The starting design was a 124-residue nanobody, modelled against a DUF1934 domain-containing protein from Lachnospiraceae. Nothing here was measured: every structure and every outcome is a computed prediction.

Target sequence: MTKEVLVSVRGLQFVDSEVSQAASDEELDQIETICPGEYYYRNNAHYILYEENMEEVDEPVSNMIKLRDKEFCLWKKGPVNVQMVFSEGKKTMTDYFTPFGNILIAMDTREVCVTESEDCIKIHISYGLEANYQFIADCSITIEIKSLAQK

Starting nanobody, numbered sequentially along the chain: QVQLQESGGGLVQAGGSLRLSCTTSGRTHLIIRVSWFRQAPGEEREFVGAINAYDGRLYYADSVKGRFTISRDNAKNTFYLQMNSLKTEDTAVYYCAAYAFRIPGLSLGSIYYWGQGTQVTVSS

Co-folded model of the target and the binder:
Amino acid sequence: MTKEVLVSVRGLQFVDSEVSQAASDEELDQIETICPGEYYYRNNAHYILYEENMEEVDEPVSNMIKLRDKEFCLWKKGPVNVQMVFSEGKKTMTDYFTPFGNILIAMDTREVCVTESEDCIKIHISYGLEANYQFIADCSITIEIKSLAQK
Amino acid sequence: QVQLQESGGGLVQAGGSLRLSCTTSGRTHLIIRVSWFRQAPGEEREFVGAINAYDGRLYYADSVKGRFTISRDNAKNTFYLQMNSLKTEDTAVYYCAAYAFRIPGLSLGSIYYWGQGTQVTVSS
Repeated sequence: MTKEVLVSVRGLQFVDSEVSQAASDEELDQIETICPGEYYYRNNAHYILYEENMEEVDEPVSNMIKLRDKEFCLWKKGPVNVQMVFSEGKKTMTDYFTPFGNILIAMDTREVCVTESEDCIKIHISYGLEANYQFIADCSITIEIKSLAQK
Repeated sequence: QVQLQESGGGLVQAGGSLRLSCTTSGRTHLIIRVSWFRQAPGEEREFVGAINAYDGRLYYADSVKGRFTISRDNAKNTFYLQMNSLKTEDTAVYYCAAYAFRIPGLSLGSIYYWGQGTQVTVSS
């Protein structure tokens, strides 16, 4: 892996599984984000640093990914501050701050699949999303960290 | 991801009443809060009131407390703004807006989705 990388994040969200079974087989939403970033390997963990621009804020959000074994952690800092932890087989909680109060988010992680090569790390995360103890959706995320060619 | 459409605007005399509707569609389960805003010509957009989608808590601007009431009908995915004791100062375009999650992905942000607005005119 080179220090300079391209970070690709693609997410899929399925509506309530009961509704999805009754309505359609089509996927209802997909988002893809592609950003330049920096890669480091320390203490048997992969670290990826990248910035993203969000429409709702004037300044970039700084992201740090830490990947070790079957645990994927994301810290967002700046105008947005949150820690998301995806640990295979575990349910984790985080507060999501809004102007009108905090929303308790839960990620019930089913699978963290990691495929590594010399120039690419591919991560697939499958989880259930809850907000204030209500099930929202089944979600999947595919992250690809790819070495930038040359220089 | 979320669409909103207002209805029920119109012309009403001061002291009268009017009920606005905000029908939501699309990925409505992502909605955190539905808010009402209004904007009179030449003025900034003003918060009127809101309802939290998950716990039903209600919030009102001081200028409308006791006169306006927000409610919902979950079966119809519709939110209401009941406006009573209307004043000429209440004349504005009224907007409903949904503050909703931007999921999927690692962004886990929030964004407002806006309706097109409905005109309320209060004559003396």

In CDR3, Leu106 lay among the target's strand residues Val9, Leu74, Phe86, Ile141 and Ile143. Beside it, Ser107 hydrogen-bonded to target Glu52, while Phe101 and Leu108 leaned on target Tyr96. CDR1 reached the target's Gln13, Phe100, Ile103 and Ile136, and Tyr54 of CDR2 rested on target Asn132.

Upon swapping the nanobody's isoleucine 103 to valine, the complex was predicted to form about as readily. This CDR3 isoleucine had only grazed target Ile31. The shorter valine settled against target Leu129, while the binder's Pro104 came away from target Gln13. The changes may have offset each other, and the starting design remained the incumbent, the best design so far.

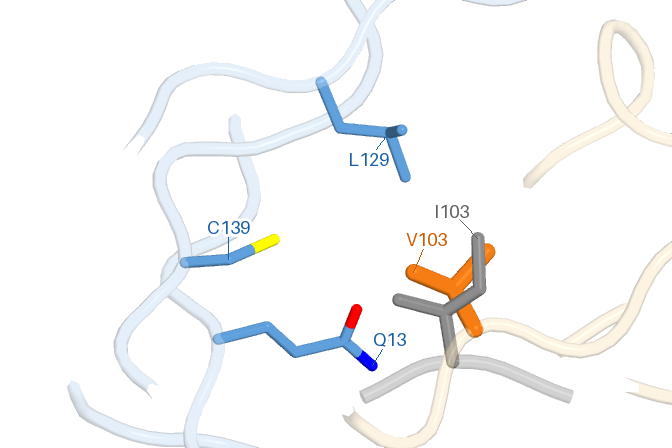
Isoleucine 103 (gray) to valine (orange), with target Gln13, Leu129 and Cys139 in blue. Dashes in these pictures mark polar contacts in a single prediction; only those that persist from model to model count as bonds in the text.

Changing tyrosine 99 to tryptophan in CDR3 pushed predicted binding basically nowhere. The ring's contact moved from target Pro99 to Phe100. Elsewhere, binder Arg33 gained a hydrogen bond to the backbone of target Phe100, Phe101 met target Ile136, and the Leu108 backbone bonded to target Tyr96. The contacts did not explain why these additions brought no advantage, and tyrosine stayed.

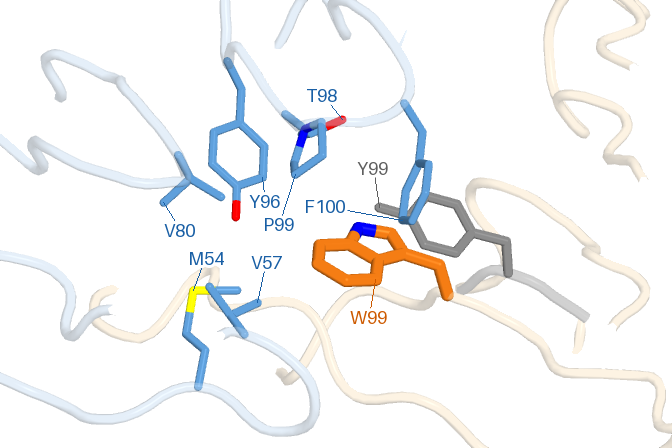
Tyrosine 99 to tryptophan, with target residues including Tyr96, Thr98, Pro99 and Phe100.

Introduced into the incumbent, serine 107 to aspartate produced no net change in modelled binding. The serine's hydrogen bond to target Glu52 gave way to one with target Thr33, and binder Ser110 picked up target Met54. Aspartate also put a negative charge close to that of Glu52, which may have cancelled any benefit. The swap was not kept.

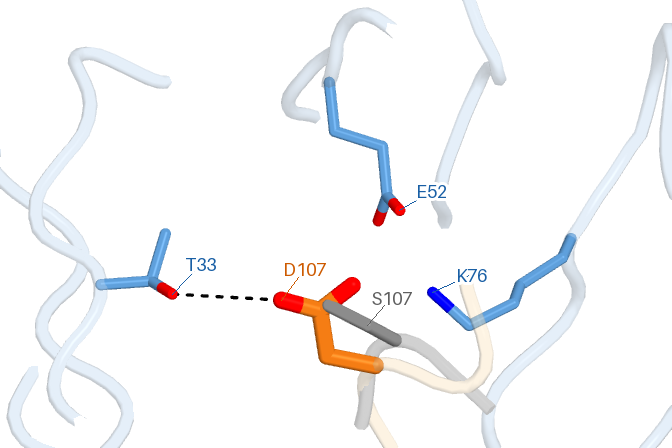
Serine 107 to aspartate, with target Thr33, Glu52 and Lys76.

With the swap of arginine 33 to alanine in CDR1, the complex was predicted to form more readily. Both side chains touched Phe100, in a target loop, but with alanine present the binder's Ala50 and Tyr59 also closed on that ring, and Tyr59 hydrogen-bonded to the Phe100 backbone. The long, charged arginine had probably kept CDR2 away, so a smaller residue allowed a fuller interface. This variant became the incumbent.

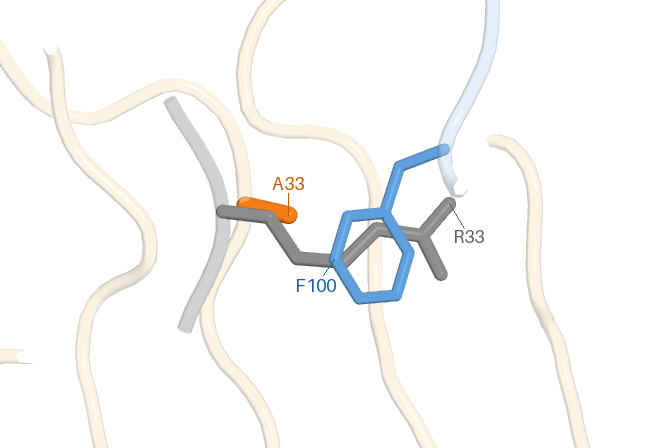
Arginine 33 to alanine, with target Phe100.

Changing glycine 105 to threonine moved computed binding neither up nor down. The CDR3 glycine had just brushed target Gly11, Tyr127 and Ile141. Threonine lay against target Ile31, while binder Pro104 left Ile31 and met target Cys139. This looked like a contact handed between neighbours, and glycine was retained.

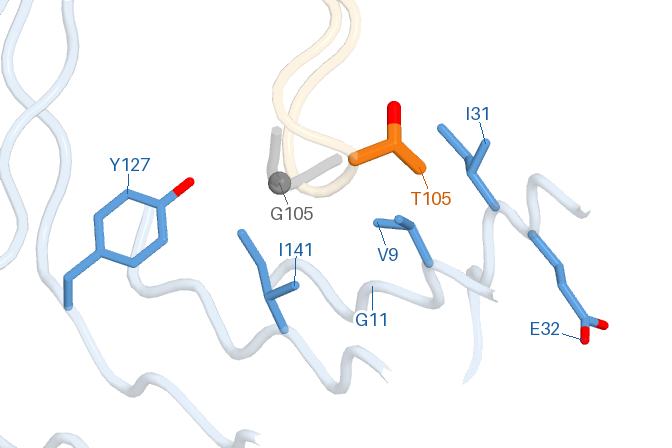
Glycine 105 to threonine, with target residues including Gly11, Ile31, Tyr127 and Ile141.

Placed in the incumbent, glycine 109 to tryptophan produced a predicted gain in binding. The glycine backbone had hydrogen-bonded to target Tyr96. Now the backbone of binder Leu108 did so, and the tryptophan rested on target Met54. Binder Phe101 lost target Ala131, and Pro104 lost target Leu12 and Ile31, but a broad ring against a nonpolar methionine plausibly outweighed that. Trp109 was carried forward with Ala33.

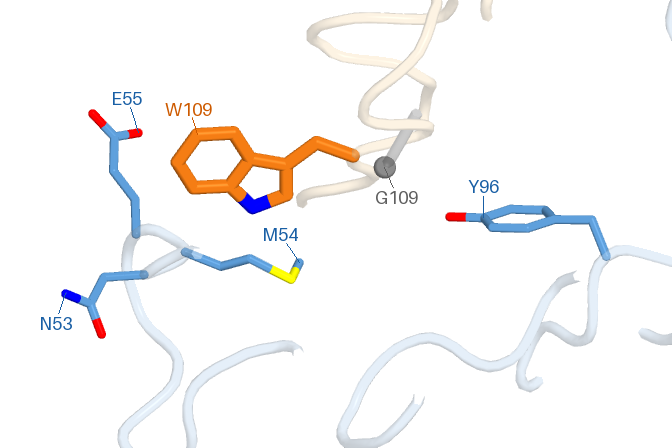
Glycine 109 to tryptophan, with target Asn53, Met54, Glu55 and Tyr96.

Upon swapping tyrosine 112 to alanine in CDR3, the complex was expected to form less readily. The tyrosine had lain against target Phe100, whereas alanine held no lasting contact with the target. New contacts from binder Tyr54, Gly105 and Trp109 to target Ile136, Tyr127 and Val57, respectively, did not compensate. Aromatic cover for Phe100 seemed to matter more, and the incumbent stood.

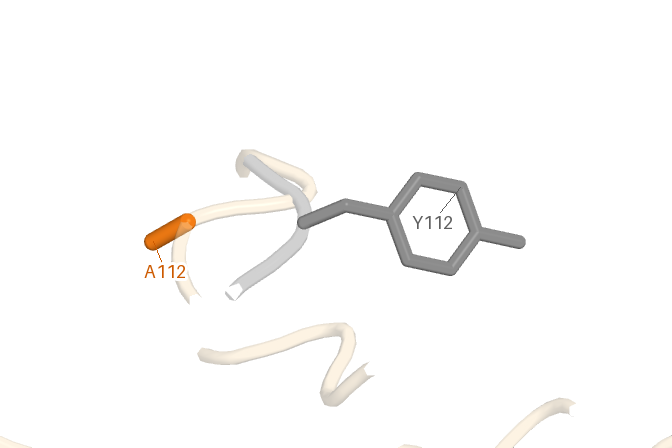
Tyrosine 112 to alanine, with the earlier binder superimposed on the new pose.

Basically, glycine 105 to tryptophan left predicted binding where it was. In this incumbent the glycine skimmed target Met84, Tyr127 and Leu129. Tryptophan pressed against target Ile105 and Leu129, but binder His29 lost target Val15 and Leu106 lost target Phe86. Like threonine, it seemed to find room at some cost to other contacts, and it was set aside.

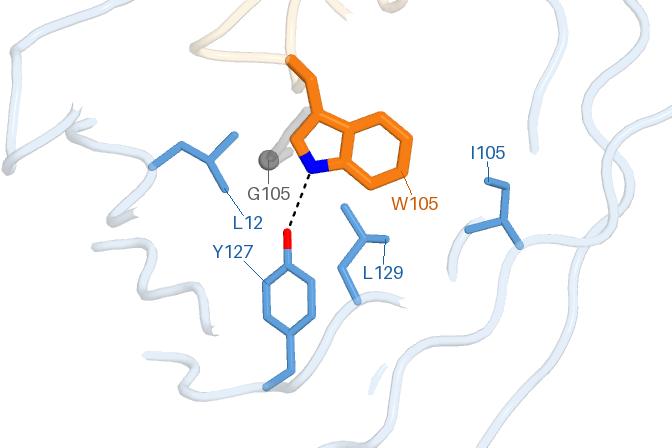
Glycine 105 to tryptophan, with target Leu12, Ile105, Tyr127 and Leu129 and the earlier binder overlaid on the new pose.

Introduced into the incumbent, alanine 50 to lysine produced a large loss in predicted binding. The CDR2 lysine still touched target Phe100, as alanine had, but binder Tyr59 lost both its packing and its hydrogen bond there, and the Leu108 backbone let go of target Tyr96. As with Arg33, a long, charged side chain probably crowded the nonpolar space around Phe100. Alanine stayed.

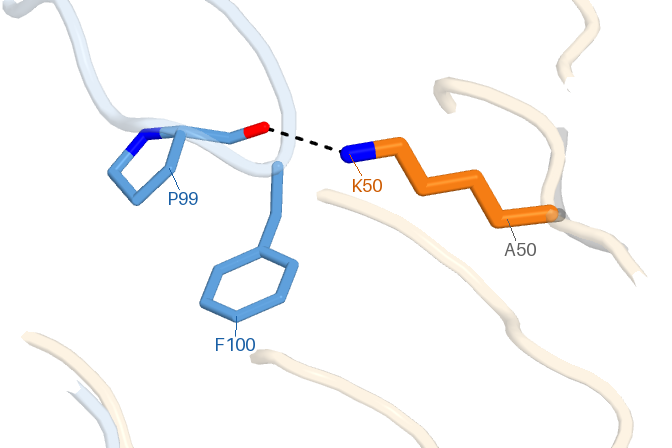
Alanine 50 to lysine, with target Pro99 and Phe100 and the earlier binder overlaid on the new pose.

After the swap of leucine 106 to phenylalanine, the complex was predicted to form as readily as before. The ring kept the leucine's contacts with target Leu74, Phe86, Ile141 and Ile143 and added target Phe72 and Ile125, while the backbone hydrogen bond to target Lys76 held. Leucine apparently filled this hydrophobic site well enough already, and it was retained.

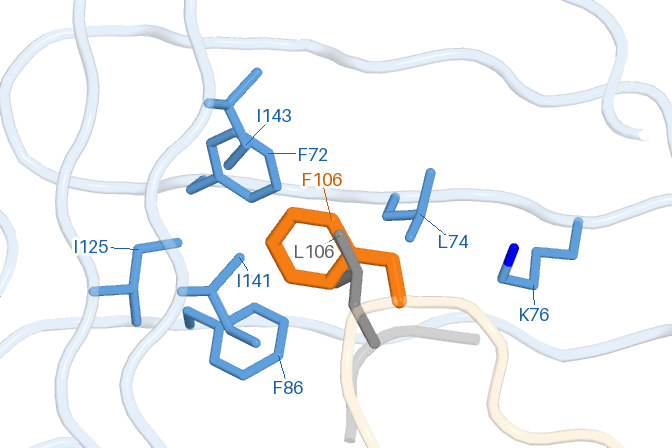
Leucine 106 to phenylalanine, with target Phe72, Leu74, Lys76, Phe86, Ile125, Ile141 and Ile143.

Changing proline 104 to arginine pushed predicted binding sharply upward. The CDR3 proline had sat against target Gln13, Leu129 and Ile136. Arginine instead lay along target Ile31 and Thr33, formed a salt bridge with Glu52 and hydrogen-bonded to the Asn53 backbone. Its nonpolar stem and positive tip probably suited this pairing of a packing surface with an acidic residue.

Other contacts shifted too. Binder His29 moved its packing from target Val15 to Asp16 and Phe135, and binder Leu30 took up Val15. The binder's Leu106 lost its backbone bond to target Lys76, and its Leu108 left target Met84. Arg104 joined Ala33 and Trp109 in the incumbent.

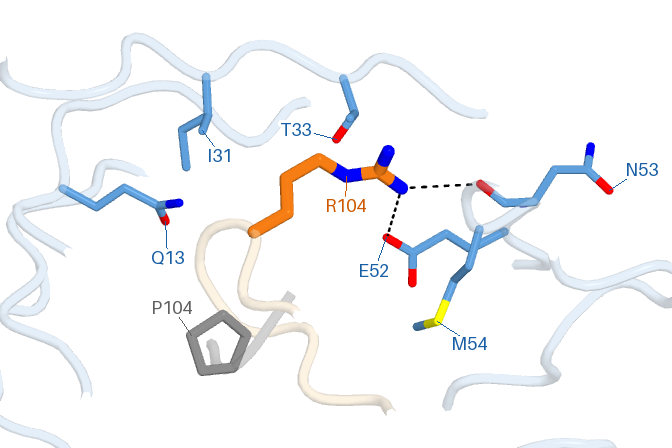
Proline 104 to arginine, with target residues including Ile31, Thr33, Glu52 and Asn53 and the earlier binder overlaid on the new pose.

Made in that incumbent, tyrosine 54 to arginine produced no net change in computed binding. The CDR2 tyrosine had spread over target Ile103, Ala131, Asn132 and Gln134, whereas arginine hydrogen-bonded to Gln134. Binder Leu106 gained target Tyr127 and Trp109 gained target Val80, perhaps helping to offset the lost packing. The swap was dropped.

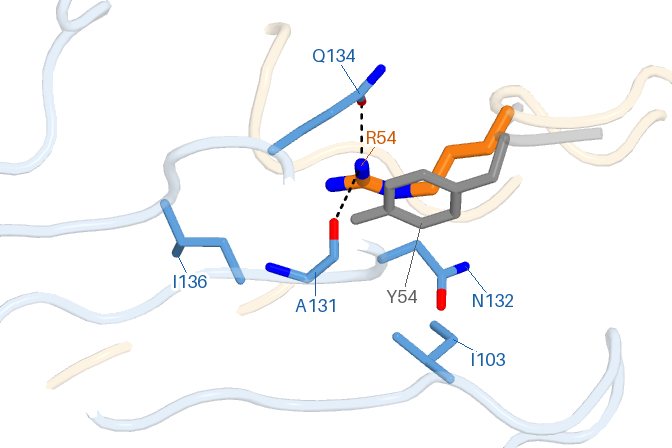
Tyrosine 54 to arginine, with target Ile103, Ala131, Asn132, Gln134 and Ile136.

Upon swapping serine 110 to asparagine in CDR3, the complex was expected to form about as readily. Serine had hydrogen-bonded to target Tyr96 through both backbone and side chain. Asparagine kept a side-chain bond and exchanged the backbone bond for packing. Binder Leu106 regained its bond to target Lys76, while binder Tyr99, Ile103 and Leu108 lost target Thr98, Ala137 and Ile105, respectively. The trade appeared even, and serine stayed.

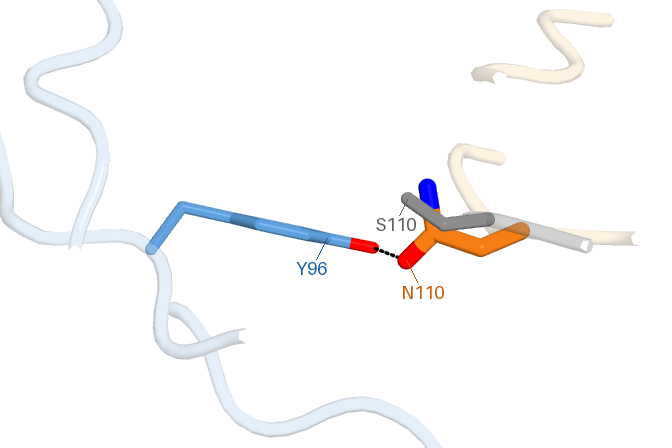
Serine 110 to asparagine, with target Tyr96.

Changing isoleucine 32 to proline drove modelled binding steeply downward. The CDR1 isoleucine had touched target Thr98 and Ile103, and proline kept only Ile103. Nearby, binder His29 lost its hydrogen bond to the backbone of target Val15 and its contacts with target Asp16 and Phe135. Proline restricts the backbone and lacks an amide hydrogen, so it may have distorted CDR1. New contacts from binder Phe47, Leu106 and Leu108 did not rescue the variant, which was discarded.

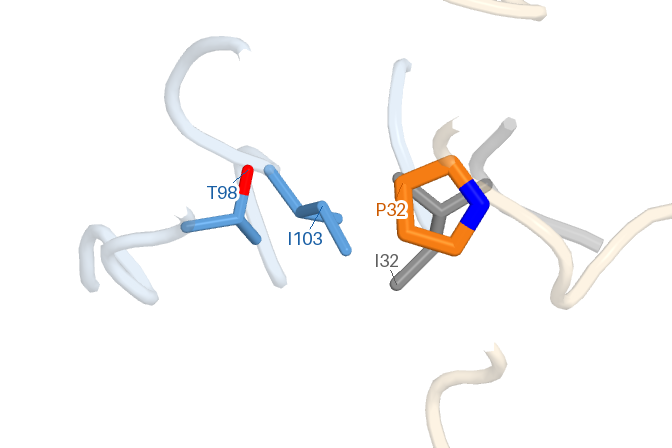
Isoleucine 32 to proline, with target Thr98 and Ile103.

Introduced into the incumbent, tyrosine 54 to tryptophan produced neither gain nor loss in predicted binding. The larger ring kept target Ala131 and Asn132 but not Ile103 or Gln134, and binder Leu106 exchanged target Ile141 for Tyr127. Together with the arginine variant, this suggested a position tolerant of different large side chains. Tyrosine was kept.

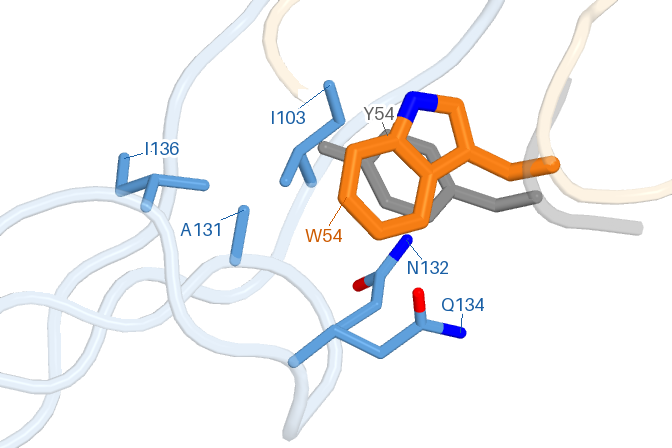
Tyrosine 54 to tryptophan, with target Ile103, Ala131, Asn132, Gln134 and Ile136.

With asparagine 52 changed to aspartate, the complex was predicted to form about as readily. The CDR2 asparagine had hydrogen-bonded to the backbone of target Phe100. Aspartate, whose charged side chain cannot donate a hydrogen bond, hardly reached that residue. Meanwhile binder Arg104 bonded to the backbone of target Glu32, and Leu106 traded target Leu74 and Ile141 for Ile125 and Tyr127. The asparagine's bond seemed dispensable or compensated, and the incumbent was unchanged.

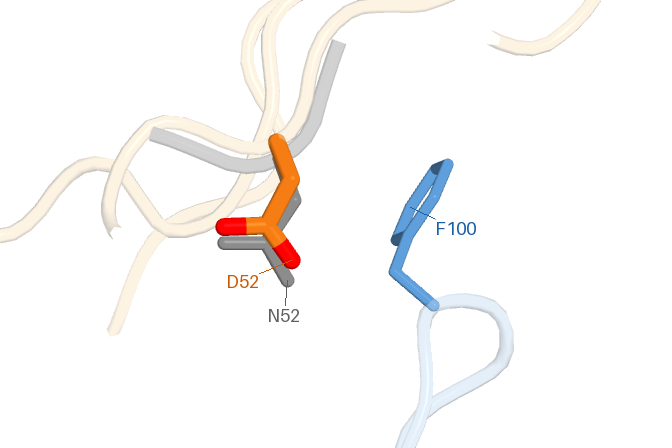
Asparagine 52 to aspartate, with target Phe100.

The best design overall combined arginine 33 to alanine, glycine 109 to tryptophan and proline 104 to arginine. It ranked far above the start, and its interface was predicted with confidence.

Its sequence: QVQLQESGGGLVQAGGSLRLSCTTSGRTHLIIAVSWFRQAPGEEREFVGAINAYDGRLYYADSVKGRFTISRDNAKNTFYLQMNSLKTEDTAVYYCAAYAFRIRGLSLWSIYYWGQGTQVTVSS

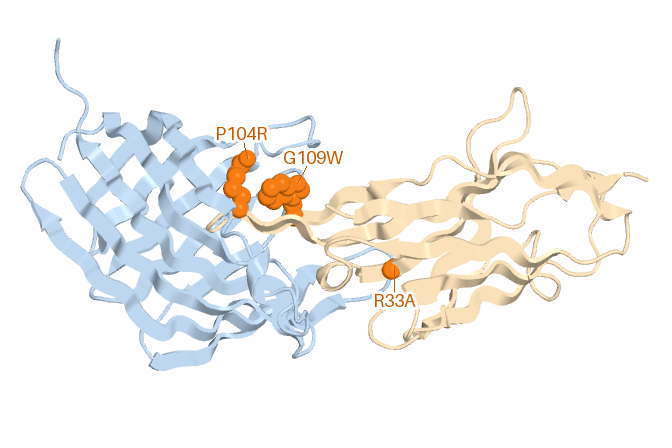
The whole final complex, with the target pale blue, the nanobody pale orange and the side chains that differ from the start as orange spheres.

Against this target, the predictions favored a snug, uncharged enclosure for target Phe100, with small residues at binder positions 33 and 50 and aromatic rings at 59, 99 and 112. In CDR3 they favored arginine at 104, reaching target Glu52, and tryptophan at 109, lying on target Met54, Glu55 and Val57. Leucine or phenylalanine at 106 served about equally among the target's hydrophobic strand residues, while binder Phe101 and Leu108 covered target Tyr96. In CDR1, the favored arrangement kept isoleucine at 32, with His29 bonded to the target's backbone.

The swaps tried at binder positions 52, 54, 99, 103, 105, 107 and 110 left predicted binding about the same, even when they added contacts. The predictions argued against long, positively charged side chains beside target Phe100, against removing the ring of binder Tyr112, and against proline at binder position 32.